The target was a RusA family crossover junction endodeoxyribonuclease from Bacilli.

Target sequence: MKLIINEPPIPQSRPRFDSRNKRAYEKSNIKSYKQRIGYAARKEFKKPIERDIPLEIEMKFYIPIPQYLSKVKKNRLTLDKEVEYVTKKPDLDNLLKAILDGLNGIAYFDDGQVAKLKVEKVYSFNPRTEIEILALEEE

Starting nanobody, numbered sequentially along the chain: EVQLVESGGGLVQTGGSLRLSCTASGSLSNFIYMGWYRQVPGTQYELVAGINSFGVTNYEDSVKGRFTISRDNAKNTLYLQMNSLKPEDTGMYYCAGVDSSNFAYSWGQGTQVTVSS

A model of the two together, with the target as the first chain:
């Protein structure tokens, strides 16, 4: 099953213990993103995949290109082809955490069912996240 | 922290036009991506239009051809020109920017758009 989130990927953020002047602002931001992930998943999943079925999830994060990369113009064609790996923020673990949380209870009952994970991040002029969920069934 | 403030919302009739503005307290060049989200009552937030630091734009299908996102770096302002408005466009519209250093989102407080039939 494939799904696409057509917006810039948003990484999981740590809660700030120093009071935030606009508490609802940052927490609302990541919470809302996870809800949009769940909304997209509900269109494809009527019920979660059975608890005892191991899953493979493939995620490709398409990260907005910083302006300084375009200005150096080392390889515009590589950027157009979406094959330039990201070696800076956002961290891949924070990106995948947001996706796993958003799918939880919708595509699967518990992310403990995920037995195989393939994740990558590349620069793109069209920021998005592509997700594929596969049941790892023998037979 | 860069603050974003929206303006230009209001009540308009079907077929009418509005221009939303979003003014940043800092330089727009600090954002690698900016966009307009909307929340139609009873639904989820959706990205209706986005623009990257190169001027490449993206639009949600239902607004394509009717809405135009643009930015004026000299005025530190992001715009959304909304033409041929429909009642379905009614909602709270938010300006958002993705910070280039840590990918944190900055959101405005929103501006209400109401399209009457």
């Amino acid at each position: 099953m494939k799904l696409i989130i057509n917006e810039p990927p948003i990484p999981q953020s740590r809660p700030r213990f120093d009071s935030r002047n606009k508490r609802a602002y940052e927490k609302s931001n990541i919470k809302s993103y996870k809800q949009r992930i769940g909304y997209a998943a509900r269109k494809e999943f009527k019920k979660p995949i059975e608890r005892d079925i191991p899953l493979e999830i493939e995620m490709k994060f398409y990260i907005p290109i910083p302006q300084y990369l375009s200005k150096v113009k080392k390889n515009r064609l590589t950027l157009d082809k979406e094959v330039e790996y990201v070696t800076k923020k956002p961290d891949l673990d924070n990106l995948l955490k947001a996706i796993l949380d958003g799918l939880n209870g919708i595509a699967y009952f518990d992310d403990g069912q995920v037995a195989k994970l393939k994740v990558e991040k590349v620069y793109s002029f069209n920021p998005r996240t592509e997700i594929e969920i596969l049941a790892l069934e023998e037979e | 922290e860069v603050q974003l403030v929206e303006s230009g919302g209001g009540l308009v009739q079907t077929g009418g036009s509005l221009r939303l503005s979003c003014t940043a307290s800092g330089s727009l060049s600090n954002f690698i991506y900016m966009g307009w989200y909307r929340q139609v009552p009873g639904t989820q937030y959706e990205l209706v239009a986005g623009i990257n630091s190169f001027g490449v734009t993206n639009y949600e299908d239902s607004v394509k051809g009717r809405f135009t996102i643009s930015r004026d770096n000299a005025k530190n302002t992001l715009y959304l020109q909304m033409n041929s408005l429909k009642p379905e466009d009614t909602g709270m519209y938010y300006c958002a920017g993705v910070d280039s250093s840590n990918f944190a989102y900055s959101w405005g407080q929103g501006t209400q758009v109401t399209v009457s039939s």

Nothing here was measured in an experiment; the structures and the effects on binding were all computed.

The first step made the edit N102D in the nanobody's CDR3, and predicted binding was unchanged. The asparagine had no stable contact with the target, and the aspartate only grazed the target's P11. Elsewhere, framework residue Y45 lost its contact with the target's R36. With no evident partner for the new negative charge, the edit seemed to have little to offer. The starting design remained the template, the best design so far and the one on which the next edit was made.

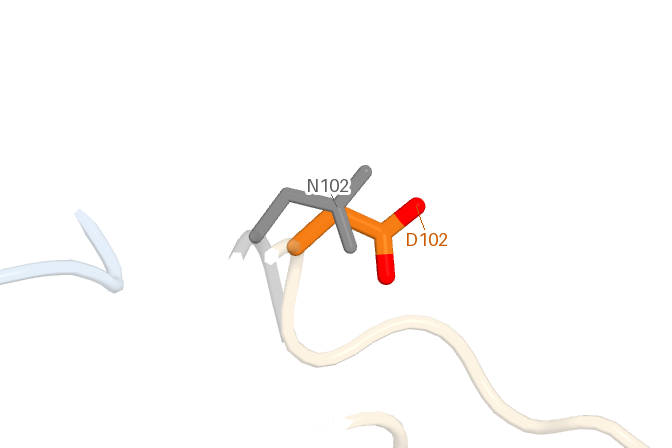
N102D, with no target residue near enough to draw; close-ups show the old side chain in gray, the new one in orange and target residues in blue. These views use one predicted model apiece and draw its polar contacts as dashes; a bond that most other predictions lack is treated as absent in the text.

Next came I32L in CDR1, which was computed to be neutral. Isoleucine had rested against the target's P64, and leucine reached P66 as well, while the contact between binder Y45 and target R36 again disappeared. Proline rings offer a nonpolar surface that suits either side chain, and the wider reach brought no net gain. The template stayed as it was.

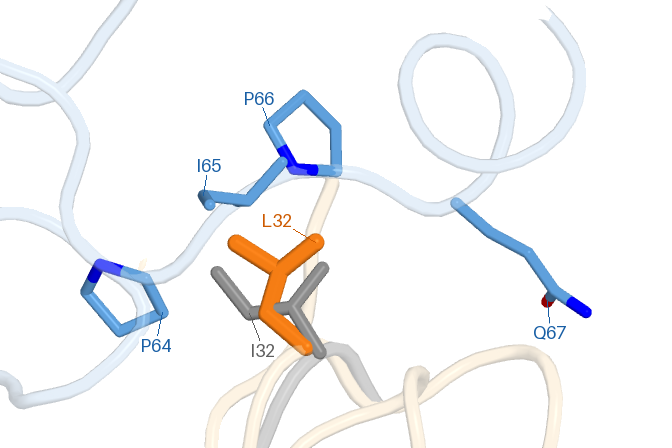
I32L beside target residues P64, I65, P66 and Q67.

At the same position, I32V improved predicted binding. Although valine is smaller than isoleucine, it lay against the target's I65 and P66 in addition to P64. A compact, branched side chain may have let the loop settle closer to this stretch of the target. Binder Y45 let go of target R36 here too, so that loss did not prevent a gain. The V32 design became the template.

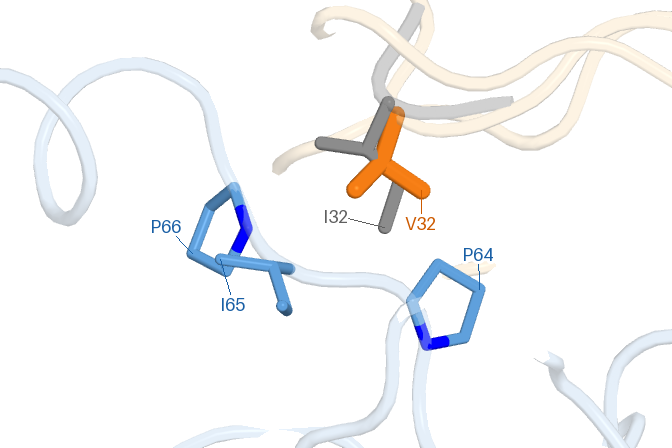
I32V beside target residues P64, I65 and P66.

The following step combined V56F and N58D in CDR2 with A104E in CDR3, and predicted binding was sharply reduced. Phenylalanine at 56 leaned on the target's F125, as valine had. N58 had formed a hydrogen bond with the target's N126, whereas D58 hardly reached it. E104 made a salt bridge to the target's K27, where alanine had had no lasting contact.

The lost hydrogen bond or the extra bulk at 56 could have been costly, but the step could not separate the edits. It did show that a new salt bridge was no guarantee of a better design. None of the edits was kept.

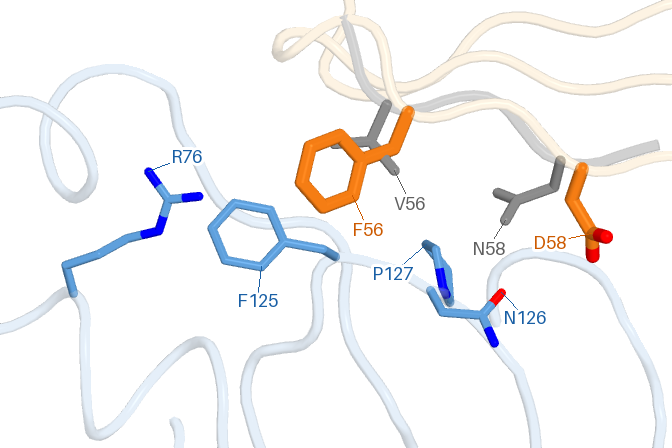
V56F and N58D with target residues R76, F125, N126 and P127.

F54S, in CDR2, was computed to be strongly unfavorable. The phenylalanine had lain against the target's I65, S70 and F125, and with serine in its place the complex could not be modelled reliably. The likely reason was that a small polar side chain left this largely hydrophobic patch uncovered, with nothing else in that template to fill in. The template kept F54.

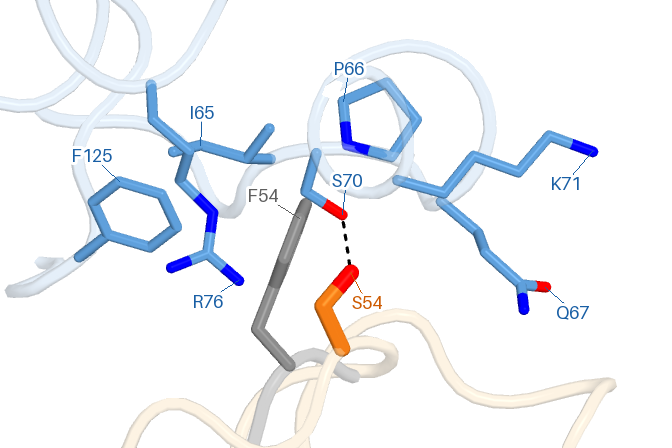
F54S with target residues including I65, S70 and F125.

Then Y33F in CDR1 was joined by S101K and Y105G in CDR3, a combination expected to hurt binding badly. F33 retained the tyrosine's contacts with the target's P8, P64 and P127. S101 had brushed the target's K89, and lysine, which carries the same charge as that neighbor, found no stable partner. Glycine at 105 made a backbone hydrogen bond to the target's N29 but gave up the side-chain packing against I10 and N29.

The whole nanobody also shifted. In its framework, Y37 still touched the target's E7 but lost the hydrogen bond to it, L47 left E7, and Q44 left the target's Y39. New hydrogen bonds from binder G42 to target K43 and from binder Q44 to the backbone of target I4 evidently did not compensate. No single edit could be blamed, and all were discarded.

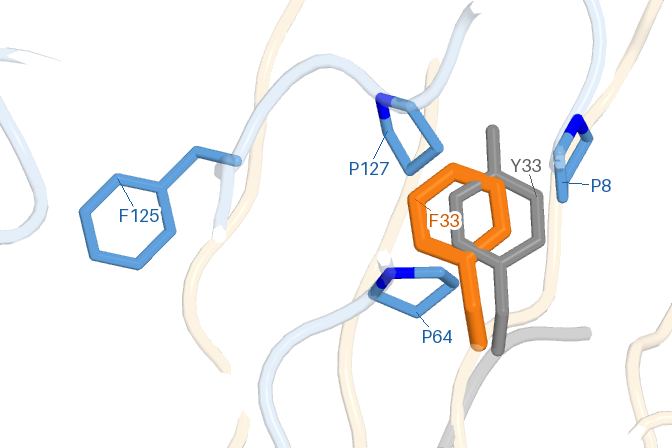
Y33F with target residues P8, P64, F125 and P127.

With F103W in CDR3, predicted binding was reduced. Phenylalanine had sat among the target's P11, I63, P64, K89 and P90, and tryptophan touched the very same residues, so the contacts did not explain the drop. The larger ring system may simply have fitted this proline-rich pocket less comfortably. F103 stayed in the template.

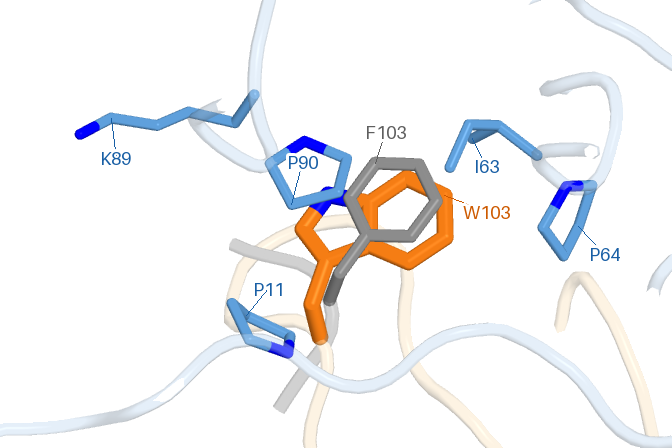
F103W among target residues P11, I63, P64, K89 and P90.

The next step brought together V32M and Y33I in CDR1 and F103V in CDR3, and it was computed to be highly unfavorable. No trustworthy binding arrangement emerged, so there were no new contacts to inspect. In the template, V32 had covered the target's P64 to P66, Y33 had met P8, P64 and P127, and F103 had filled its pocket. All of them touched the target's P64, so the edits plausibly disturbed the center of the interface from several sides at once. The template was retained.

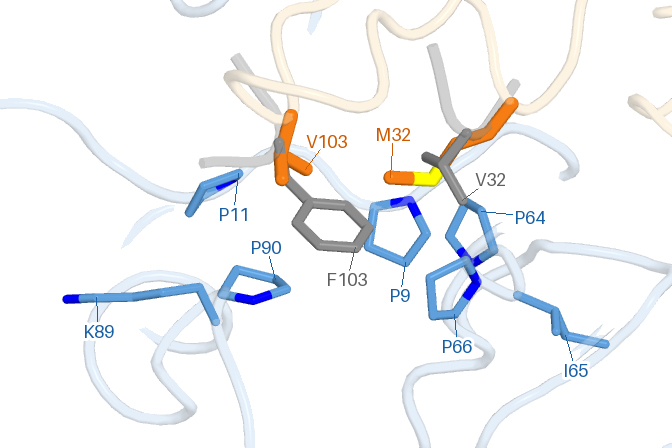
F103V and V32M with target residues including P11, P64, I65, P66, K89 and P90.

Back in CDR2, F54W greatly reduced predicted binding. As with serine, the model gave no dependable placement for the nanobody. Tryptophan is aromatic and largely hydrophobic, but it may have been too bulky for the place phenylalanine had occupied against the target's I65, S70 and F125. In this template, both a smaller and a larger side chain had fared poorly, and F54 was left in place.

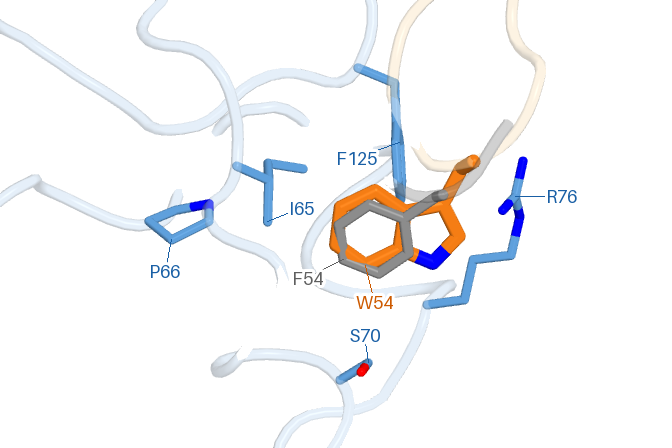
F54W with target residues I65, P66, S70, R76 and F125.

Y33F was then made by itself, and it was expected to hurt. Tyrosine had touched the target's P8, P64 and P127, while phenylalanine kept P8, picked up E7 and lost the others as the nanobody moved. Binder residues V32, L47 and V56 came away from the target's P66, E7 and F125, respectively. In exchange, binder Y37 met target R36, and binder N52 and Y105 formed hydrogen bonds to the target's F125 backbone and E7.

Only a hydroxyl group had been removed. It had no identified hydrogen bond to the target, so any role in holding the orientation may have been indirect. The template kept its tyrosine.

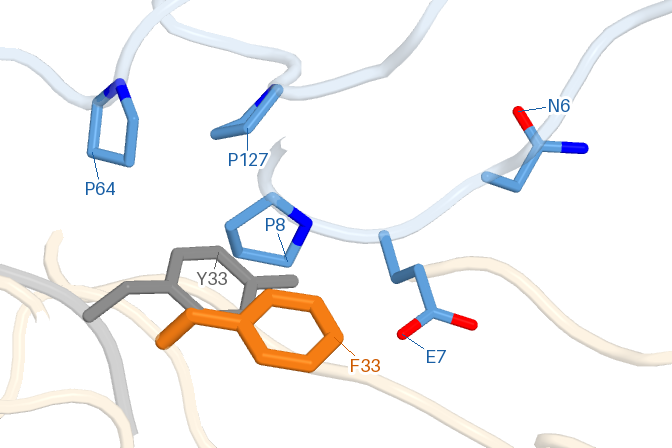
Y33F with target residues N6, E7, P8, P64 and P127.

For F103V alone, the computed effect was severely unfavorable. The packing against the target's P11, I63, P64, K89 and P90 gave way to a complex too uncertain to interpret. This edit was therefore enough to produce the kind of loss seen when it accompanied V32M and Y33I. Valine was probably too short to fill the pocket, and since tryptophan had also fallen behind, phenylalanine appeared to be the closest match in size. It remained in the template.

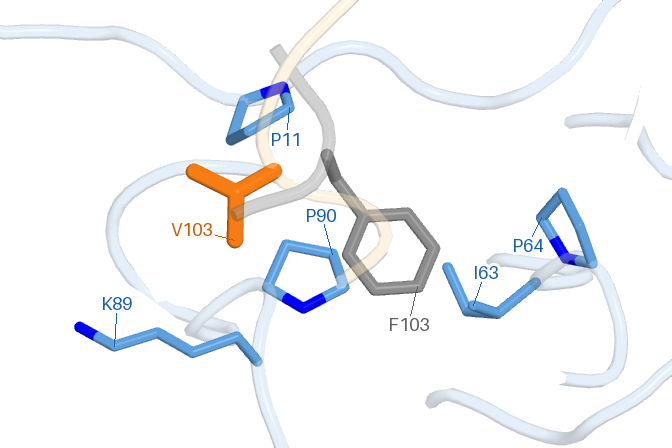
F103V among target residues P11, I63, P64, K89 and P90.

Also in CDR3, V98H was expected to hurt binding considerably. Valine had made a modest nonpolar contact with the target's P8, and with histidine no convincing bound structure was found. A larger, more polar ring may have had neither room nor a hydrogen-bonding partner there. Even a position with so limited a contact could be sensitive, and V98 was kept.

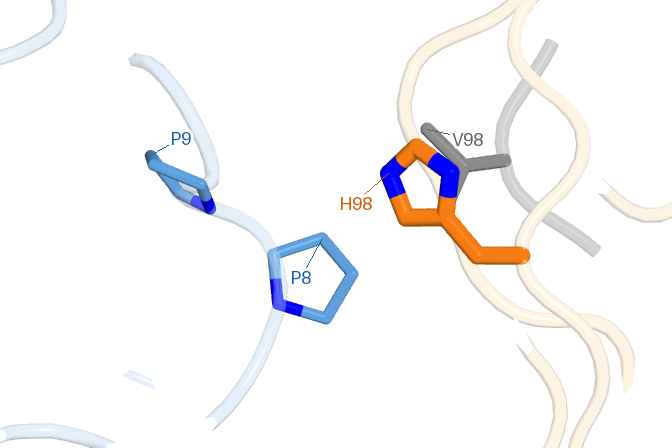
V98H beside target residues P8 and P9.

The next step combined N52L and F54S in CDR2 with A104S in CDR3, and predicted binding was improved. N52 had only skimmed the target's F125, but leucine nestled against P64, I65, F125 and P127. S54 lightly touched the target's Q67, S70 and F125, in place of phenylalanine's firmer packing. Position 104 had no persistent target contact as either alanine or serine.

F54S alone had been very damaging, so its effect depended on the accompanying edits. The contacts suggested that L52 had taken over the job of covering I65 and F125, although N52L was not tested separately. All three edits were carried into the new template.

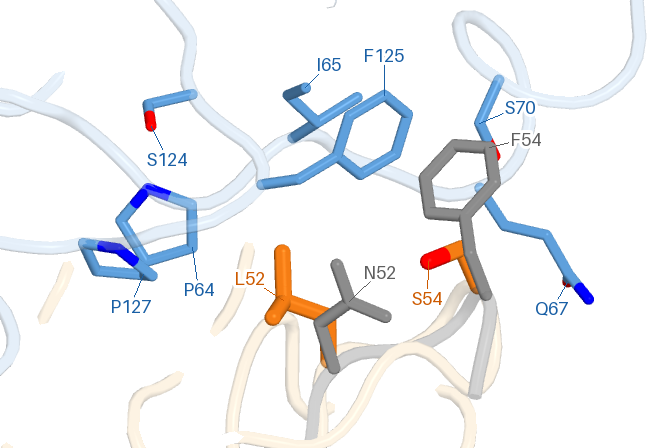
F54S and N52L with target residues including P64, I65, S70, F125 and P127.

Y105Q, in CDR3, was computed to be favorable. Tyrosine had lain against the target's I10 and N29, with a backbone hydrogen bond to N29. Glutamine preserved that bond and the contact with I10 while giving up the packing against N29. In the framework, Y37 gained close packing with the target's E7. A slimmer, more flexible side chain may have let the nanobody seat itself better, and the aromatic ring was apparently dispensable here. Q105 joined the template.

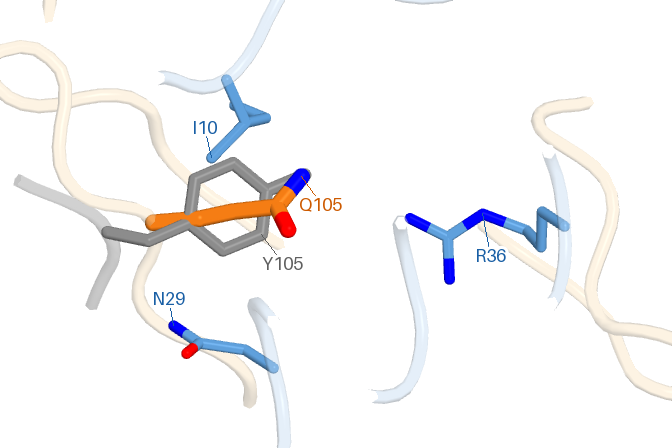
Y105Q with target residues I10, N29 and R36.

With L52H in CDR2, predicted binding was heavily reduced. Leucine had been in contact with the target's P64, I65 and F125. Histidine kept I65 and F125 and added a hydrogen bond to the I65 backbone, but it lost P64, and the nanobody changed position. Binder V32 left target P66, and the framework lost both the Y37 hydrogen bond and the L47 contact with target E7.

Binder Q44, Y45 and N58 gained contacts with the target's A40, R36 and N126, respectively, without making up the difference. A flat, polar ring seemed a poor substitute for leucine on this hydrophobic patch, and the template kept L52.

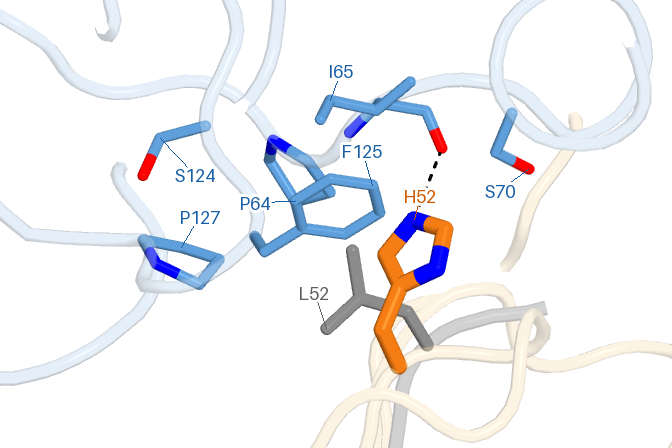
L52H with target residues including P64, I65, F125 and P127.

L52T, too, was computed to be very unfavorable. Threonine lost leucine's contacts with the target's P64 and I65 and scarcely reached F125. Nearby, binder S53 gained a hydrogen bond to the backbone of target I65, while binder N58 lost one to the backbone of F125. Threonine was probably too short and polar to cover the patch. Together with the histidine result, this supported the view that the template relied on leucine's nonpolar bulk once position 54 was serine. The edit was not adopted.

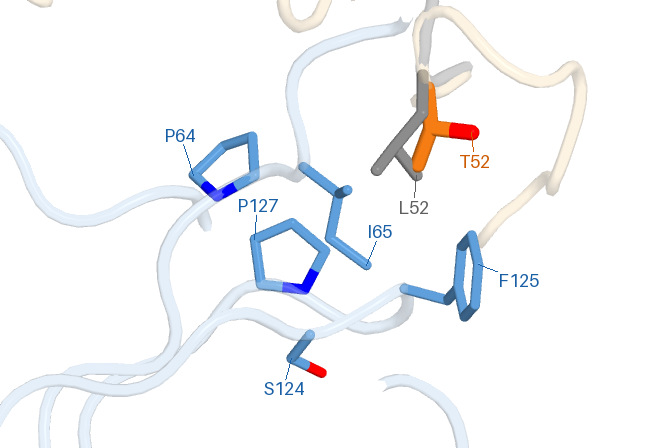
L52T with target residues P64, I65, S124, F125 and P127.

The best design overall carried I32V, N52L, F54S, A104S and Y105Q. Its predicted binding was greatly improved over the starting nanobody, and its interface was modelled with confidence.

Final sequence: EVQLVESGGGLVQTGGSLRLSCTASGSLSNFVYMGWYRQVPGTQYELVAGILSSGVTNYEDSVKGRFTISRDNAKNTLYLQMNSLKPEDTGMYYCAGVDSSNFSQSWGQGTQVTVSS

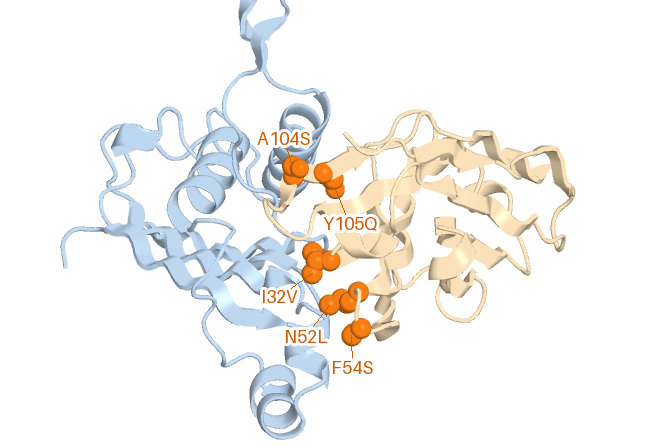
The final complex, with the target in pale blue, the binder in pale orange and the side chains that differ from the start as orange spheres.

For this target, the predictions favored well-fitted hydrophobic side chains around the target's P64 and its neighboring prolines. On the binder, that meant phenylalanine at 103 for the pocket formed by P11, I63, P64, K89 and P90, tyrosine at 33 against P8, P64 and P127, and compact valines at 32 and 98. The target's I65 and F125 called for nonpolar cover, best supplied by leucine at 52 alongside serine at 54, with V56 also resting on F125.

Around that core, the favored design had glutamine at 105 against the target's I10, with a backbone hydrogen bond to N29. Binder S53 and N58 bonded to the backbone of the target's Q67 and F125. From the framework, Y37 and L47 held the target's E7, and Q44 met its Y39.

The predictions argued against tryptophan at 54 or 103, valine at 103, histidine at 98 and removal of the hydroxyl at 33. They also disfavored shrinking F54 without other cover for its patch, or replacing L52 with a polar residue. A new hydrogen bond or salt bridge was not enough to rescue a design that lost its existing fit.